# Recognition of phage protein GP46 by an antibody Fv

The target is phage protein GP46, from Gammaproteobacteria: MIDPATGDYNGERTTGLENAAQMRLRTPQGSYLFNTELGSKLHLLPRKDTEQTRALAEQYAFQALSPLITDGRATAISVTASRKLPGWLSLSARITQATGEVATFEHPVKVS

Starting Fv, with heavy (HC) and light (LC) chains each numbered sequentially: VH: QVQLVQSGAEVKKPGASVKVSCKVSGYNLFYLFTHWVRQAPGKGLEWMGGFTQASDKAIYAQKFQGRVTMTEDTSTDTAYMELSSLRSEDTAVYYCATTDLRKERASGFDPWGQGTLVTVSS VL: QSVVTQPPSVSAAPGQKVTISCSGSSSDFEKSHFSWYQQLPGTAPKLLIYDNNKRPSGIPDRFSGSKSGTSATLGITGLQTGDEADYYCGTYDISLKIDVFGGGTKLTVL

Backbone model:
């Protein structure tokens, strides 16, 4: 039994929240006609593998995920970007639910 | 270290509006949830709502829905709370306070602004 | 509407210990995280405890927090006259998606 509003299915699984979060990161903001605010600006990152691009990726990812806070599914979001391979960032996201349960996942981003 | 500095005291007549400001320094406002809390003389703390810059959205306590607007100006790192249709019961000290949304657990409200006294009298 | 209840006042002598309770009215508070605030006369509130039992930097360890079920407790040991203040608990109401405060507890140090 899943509560989509809170993600409160038995408290042990967070798959719905992870799926919602990953959808928000991979959808270019403005590209979904029925909700142009849905998604991320990750596609607008500079095509340069720099510390400035890494910091901006963290900001854009946080922005894309922040609606989970305003709709009550999350109480905290932490995003860190690390260089995994040349020209790529790995965004590591930690999302704290209102129950204290933490969902984590990684999202790759091409930066050159 | 985050610091919150609020605008000065205000005296208003019933039916007017007030707009209180809260300037944030020492941290990126983008990652904060900015709360507004009021306290009537001799009474407890009452949460009014808050704003998150990252999603450009406010959440209001039901009691204030329709009378309150919370906004932020990123060019000046300033949060605003505007309360309209003022009544004498709205006489209170109005506080801003922040929560850092990147912490893994609830971090509480820290810091708080110094408070802004709003007096509503005929 | 969520209700979080505190005793209106407590008192104790300097050097003693007090506890202040904070009781949530709903089973939804079973998983909530409580914070505690001190408000000295004429000042803004100050965070003492977050996440049920953690102290921010600069808060002495004579202040402690705990949680059992839907109730939270602030403990203050080695009471000082400067601890005389109002104390508030706060928490996030998951079902209403709002923050709530208890009614406050006045601590008198006699």

All structures and outcomes here come from computational prediction, and none from experiment.

## CDR-L1 at target Thr99

LC K31R replaces a lysine that rests against Thr99, in a loop of the target. The variant ranks about level with the starting design, which remains the reference. The arginine only grazes Thr99. Both side chains are long, flexible and positive, which may explain why the exchange matters little.

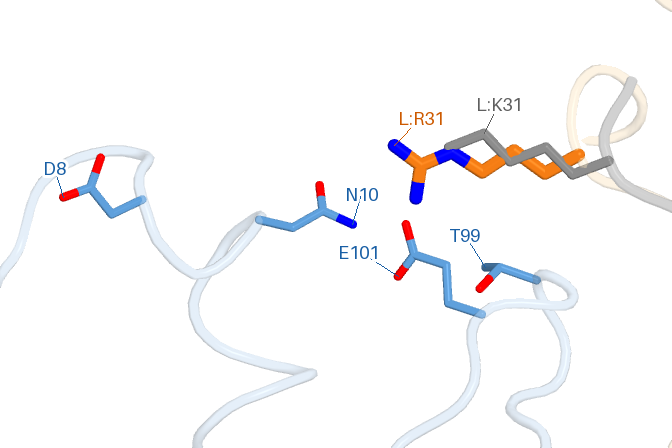
LC K31R near target Thr99 and Glu101, with the old side chain in gray, the new one in orange and target residues in blue. Here and below, any dashes link polar atoms that lie close in one sampled model; some don't hold up in repeat predictions, and the text doesn't count them.

## CDR-H3 between helix and strand

HC Leu101 lies against Phe62 and Ile69 on the target's helical face, and its backbone hydrogen-bonds to that of Ile77 in a target strand. With HC L101F, predicted affinity is far lower. The complex can no longer be modelled with confidence, so the new contacts are unknown. Phenylalanine is also hydrophobic, but its rigid ring may not fit while the backbones stay paired.

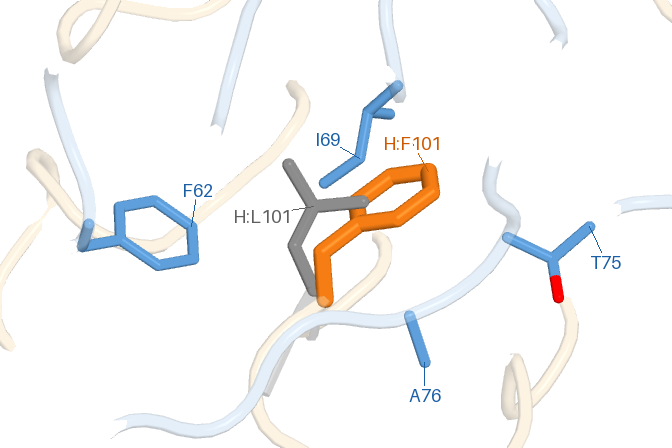
HC L101F with target Phe62, Ile69, Thr75 and Ala76.

HC L101W exchanges the same leucine, between target Phe62 and Ile69, for tryptophan. This variant ranks far worse and also lacks a reliable binding geometry. The two aromatic replacements suggest a space suited to leucine's smaller, branched shape, and Leu101 stays.

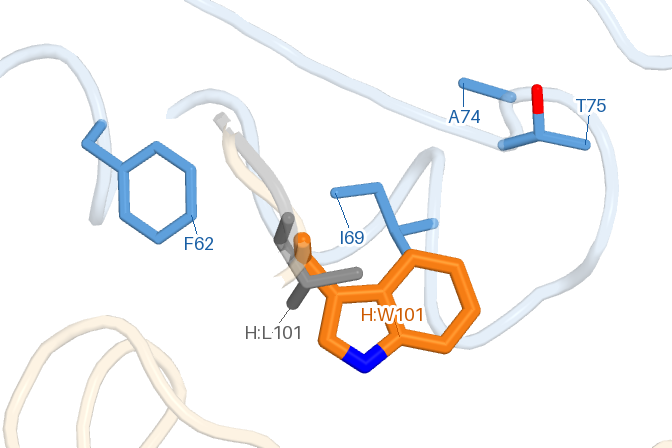
HC L101W with target Phe62, Ile69, Ala74 and Thr75.

## CDR-L3 at target Ala98

LC Tyr92 sits against the target's loop residue Ala98, and LC Y92I makes it aliphatic. The result ranks far below the reference, with no dependable placement of the antibody. Hydrophobicity alone appears insufficient: tyrosine's particular shape, or its hydroxyl, may be needed to seat this loop.

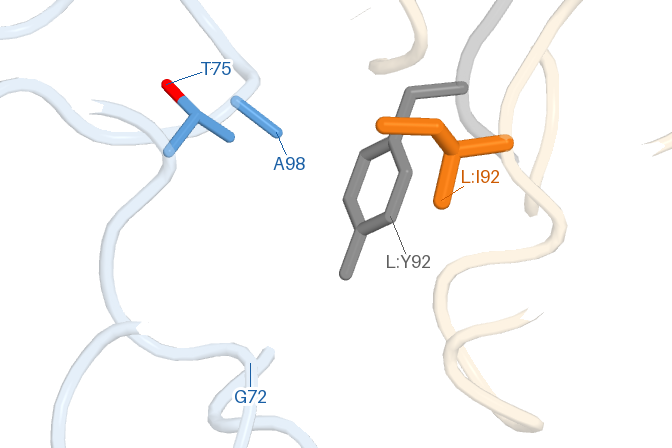
LC Y92I with target Gly72, Thr75 and Ala98.

## CDR-H2 along the helical face

HC S55A removes the hydroxyl from a serine whose backbone hydrogen-bonds to target Ser66. Predicted affinity is higher, and this variant becomes the reference. Ala55 keeps the bond, which needs no side chain, and now also packs against Ser66. Its neighbor, HC Ala54, gains a backbone hydrogen bond to the same target residue. Shedding a hydroxyl that is costly to bury probably lets the loop settle closer to the helix.

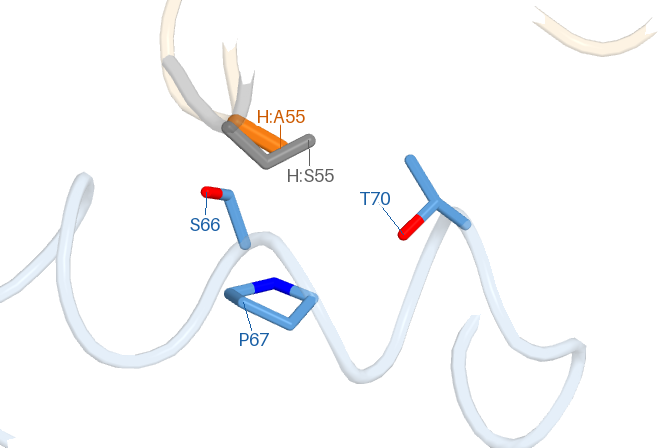
HC S55A with target Ser66, Pro67 and Thr70.

HC A54I enlarges that neighboring alanine, which touches target Phe62 as well as bonding to Ser66. The variant ranks far lower, and its binding geometry is uncertain. Where the backbone comes within hydrogen-bonding distance of a helix, there may be little room for a branched side chain.

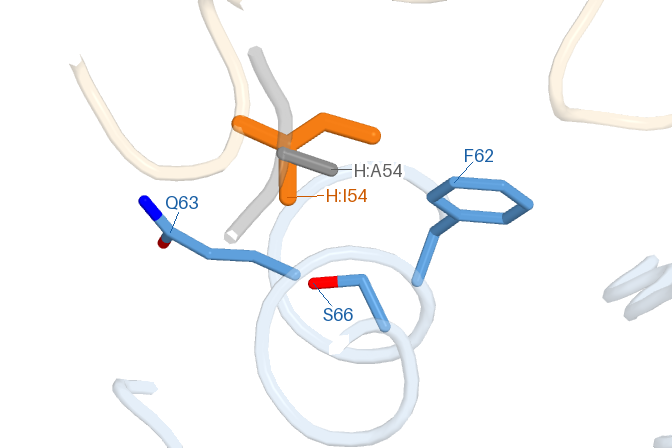
HC A54I with target Phe62, Gln63 and Ser66.

HC A54R puts a long, charged side chain at the same contact with target Phe62 and Ser66. Predicted affinity is again far lower, and no trustworthy complex emerges. Isoleucine and arginine share little except being larger than alanine, so size is the likeliest cause. Ala54 is retained.

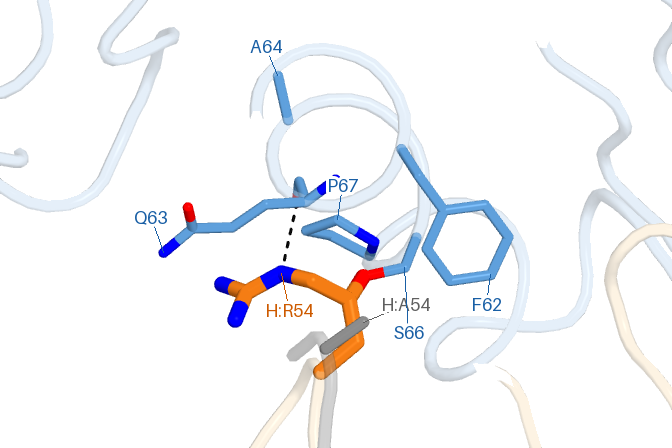
HC A54R with target Phe62, Gln63, Ser66 and Pro67.

HC Ile59 leans on target Thr70, and HC I59A trims it to a methyl group. This ranks far worse than the reference, leaving the antibody without a well-defined position. Alanine probably cannot reach the threonine, which suggests that nonpolar cover of Thr70 is an important part of the interface.

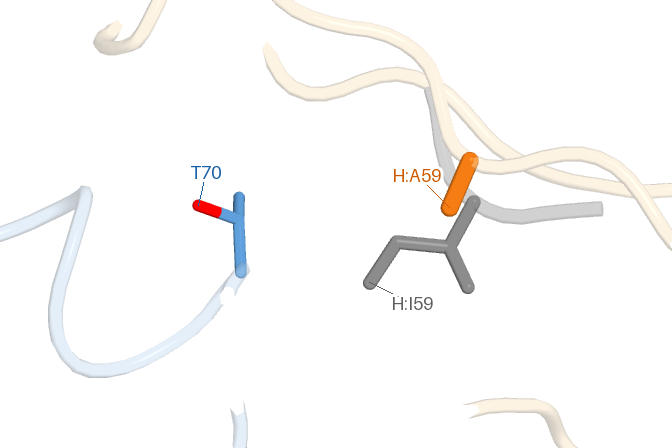
HC I59A with target Thr70.

## CDR-H3 over the strands

HC Glu104 forms a salt bridge with target Arg94 and a backbone hydrogen bond to target Thr96. HC E104P exchanges it for proline. The variant ranks higher and takes over as the reference, carrying S55A with it. Both polar interactions are gone, and Pro104 only brushes target Ala76 and Thr96. Elsewhere, HC Phe33 gains contact with target Ile69, while LC Lys97 loses contact with target Gly72.

The proline's own contacts do not explain the gain. Its ring restricts the backbone and may hold CDR-H3 in a favorable shape, while a surface salt bridge can be worth little because water competes for both charges.

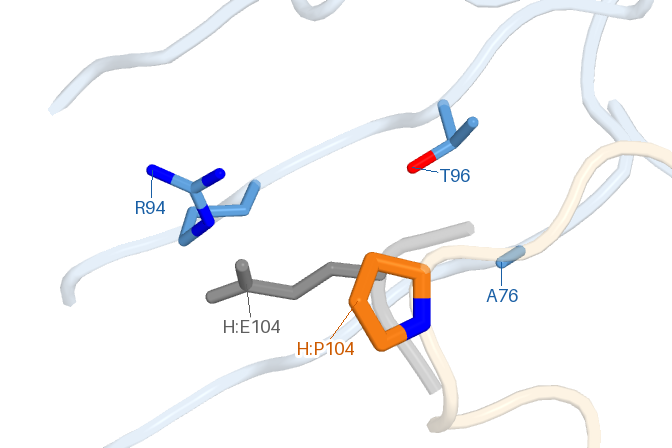
HC E104P with target Ala76, Arg94 and Thr96.

## CDR-L1 and the target's loop

LC E30A removes the charge from a glutamate that has no consistent contact with the target. The ranking is essentially unchanged, and the replacement is not carried forward. Alanine makes no lasting contact either. LC Lys97 gains packing on target Asp71 and LC Lys31 loses it on target Thr99, but position 30 itself appears to lie outside the interface.

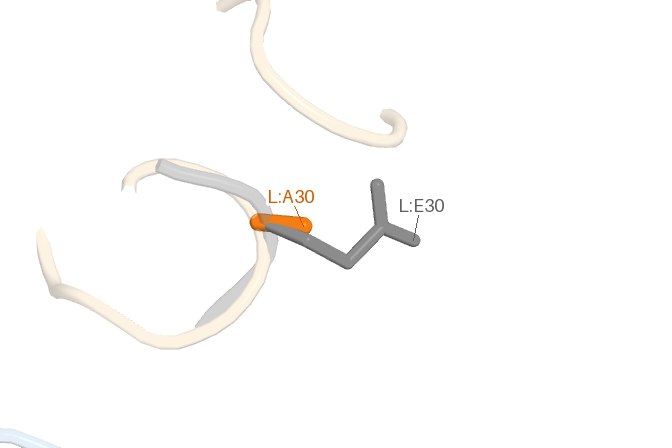
LC E30A, with no target residue close enough to be drawn.

In the reference, LC His33 hydrogen-bonds to the backbone of target Ala98 and lies against target Thr99. LC H33W gives lower predicted affinity. The tryptophan makes neither contact and rests on target Thr75 instead, while LC Lys97 picks up target Asp71 and Gly72. These additions apparently do not make up for a compact polar ring that can bond to the loop's backbone, so histidine stays.

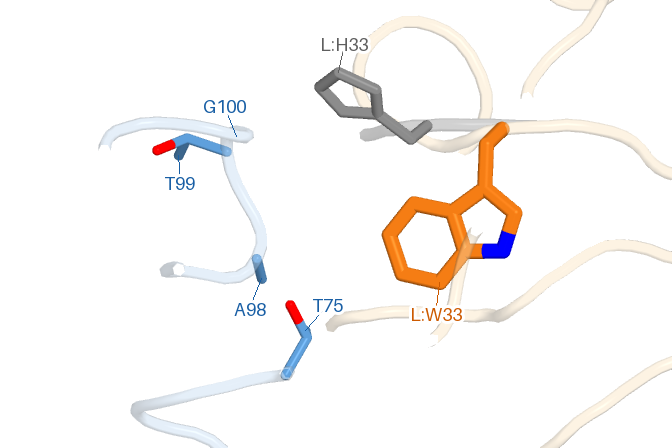
LC H33W with target Thr75, Ala98, Thr99 and Gly100.

## CDR-H3 at target Ala76

HC Lys103 makes only a glancing contact with target Ala76, and HC K103G removes its side chain. The variant ranks worse and is set aside. Glycine skims Ala76 much as lysine does, and LC Lys97 gains contact with target Asp71, so the contacts do not account for the decline. Glycine may loosen the loop, the opposite of what proline may do next door.

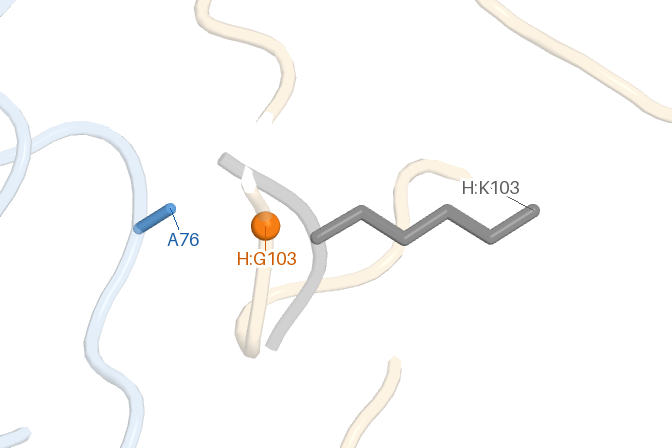
HC K103G with target Ala76.

## Side-chain shape across the interface

HC T52Y places an aromatic ring in CDR-H2, where threonine only lightly meets target Thr70. Predicted affinity is far lower, although Tyr52 packs against target Ser66 and Thr70 and hydrogen-bonds to both the backbone and side chain of Ser66. HC Ala54 gains a backbone bond to target Gln63, and HC Pro104 packs on target Thr96.

However, HC Ala54 and Ala55 both lose their bonds to Ser66, and HC Phe33 leaves target Ile69. The large ring seems to make its own contacts by displacing the loop from a better arrangement.

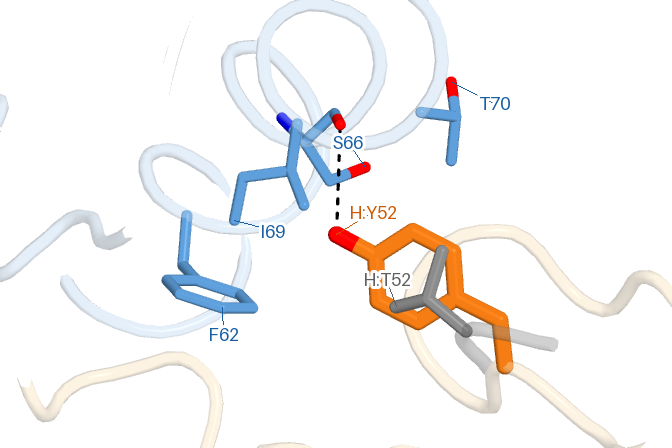
HC T52Y with target Phe62, Ser66, Ile69 and Thr70.

HC Arg102, in CDR-H3, lies against target Phe62. Its replacement in HC R102Y yields a variant that ranks far lower. Tyrosine keeps the Phe62 contact, extends to target Ser78 and Val79, and hydrogen-bonds to the Val79 backbone, while LC Lys97 gains target Asp71. These contacts leave the loss unexplained. Arginine's positive charge may suit the aromatic face of Phe62 or the nearby target Glu58.

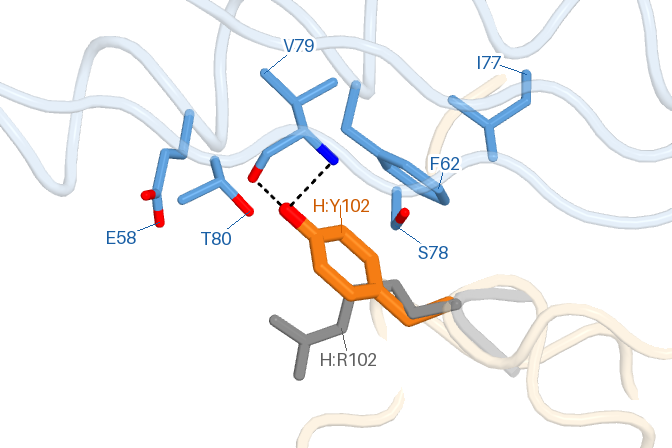
HC R102Y with target Glu58, Phe62, Ser78 and Val79.

LC Y92W enlarges the ring that CDR-L3 holds against target Ala98. Relative to the reference, predicted affinity is much lower. Tryptophan makes only faint contact with target Gly72, Thr75 and Ala98, although LC Lys97 gains packing on target Asp71 and Gly72. Taken with Y92I, this suggests that the site needs tyrosine's specific fit, which neither a smaller aliphatic group nor a larger aromatic one reproduces.

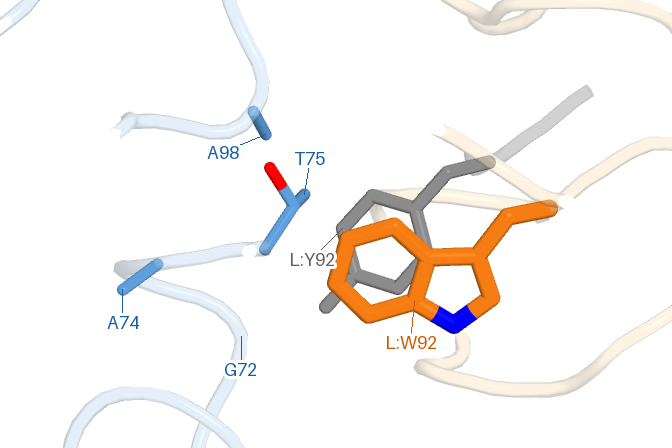
LC Y92W with target Gly72, Thr75 and Ala98.

HC T52V exchanges a hydroxyl for a methyl on the threonine that just reaches target Thr70. The variant ranks better and becomes the reference. Valine packs properly against Thr70. HC Pro104 gains a backbone hydrogen bond to target Thr96, while LC Lys97 loses its bond to the backbone of target Asp71. Unlike tyrosine, valine keeps threonine's size and branching, so it probably improves the nonpolar contact without pushing CDR-H2 away from Ser66.

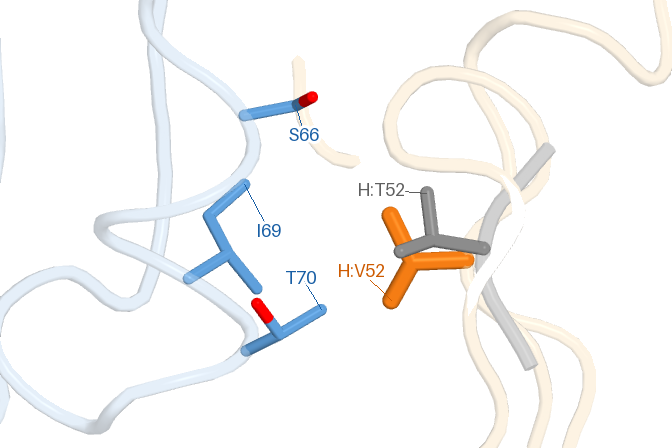
HC T52V with target Ser66, Ile69 and Thr70.

## The complex as a whole

The best design combines HC T52V, S55A and E104P with the original light chain. It ranks far higher than the starting design, and its interface is predicted with confidence.

Its sequence is: VH: QVQLVQSGAEVKKPGASVKVSCKVSGYNLFYLFTHWVRQAPGKGLEWMGGFVQAADKAIYAQKFQGRVTMTEDTSTDTAYMELSSLRSEDTAVYYCATTDLRKPRASGFDPWGQGTLVTVSS VL: QSVVTQPPSVSAAPGQKVTISCSGSSSDFEKSHFSWYQQLPGTAPKLLIYDNNKRPSGIPDRFSGSKSGTSATLGITGLQTGDEADYYCGTYDISLKIDVFGGGTKLTVL

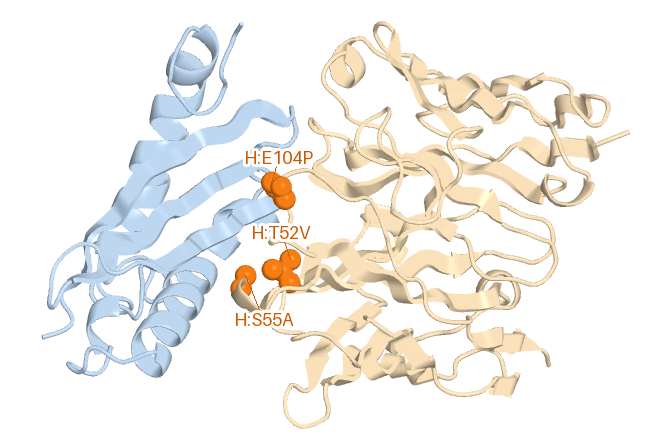
The final complex, with the target in pale blue, the binder in pale orange and side chains that differ from the start as orange spheres.

## What GP46 asks of a binder

The predictions favor a close, largely nonpolar fit to the target's helical face. Target Phe62 is surrounded by HC Phe30, Tyr31, Ala54, Leu101 and Arg102, and target Ile69 meets HC Phe33 and Leu101. Of these, position 54 prefers a very small side chain, 101 prefers leucine to aromatic rings, and 102 prefers arginine to tyrosine. Alanines at HC 54 and 55 let the backbone bond to target Ser66, while target Thr70 is best covered by branched aliphatic residues at HC 52 and 59.

Along the target's strands, the favored design relies on backbone hydrogen bonds from HC Leu101 to Ile77 and from HC Pro104 to Thr96, and does without the salt bridge to Arg94. At the target's Ala98 to Gly100 segment, the predictions favor tyrosine at LC 92 and histidine at LC 33, with more latitude at LC 30 and 31.

They disfavor added bulk at HC 52, 54 and 101, tryptophan at LC 33 or 92, trimming HC Ile59, and glycine at HC 103. New contacts are a poor guide on their own: the predicted gains come from compact replacements that preserve the close backbone approach to the target.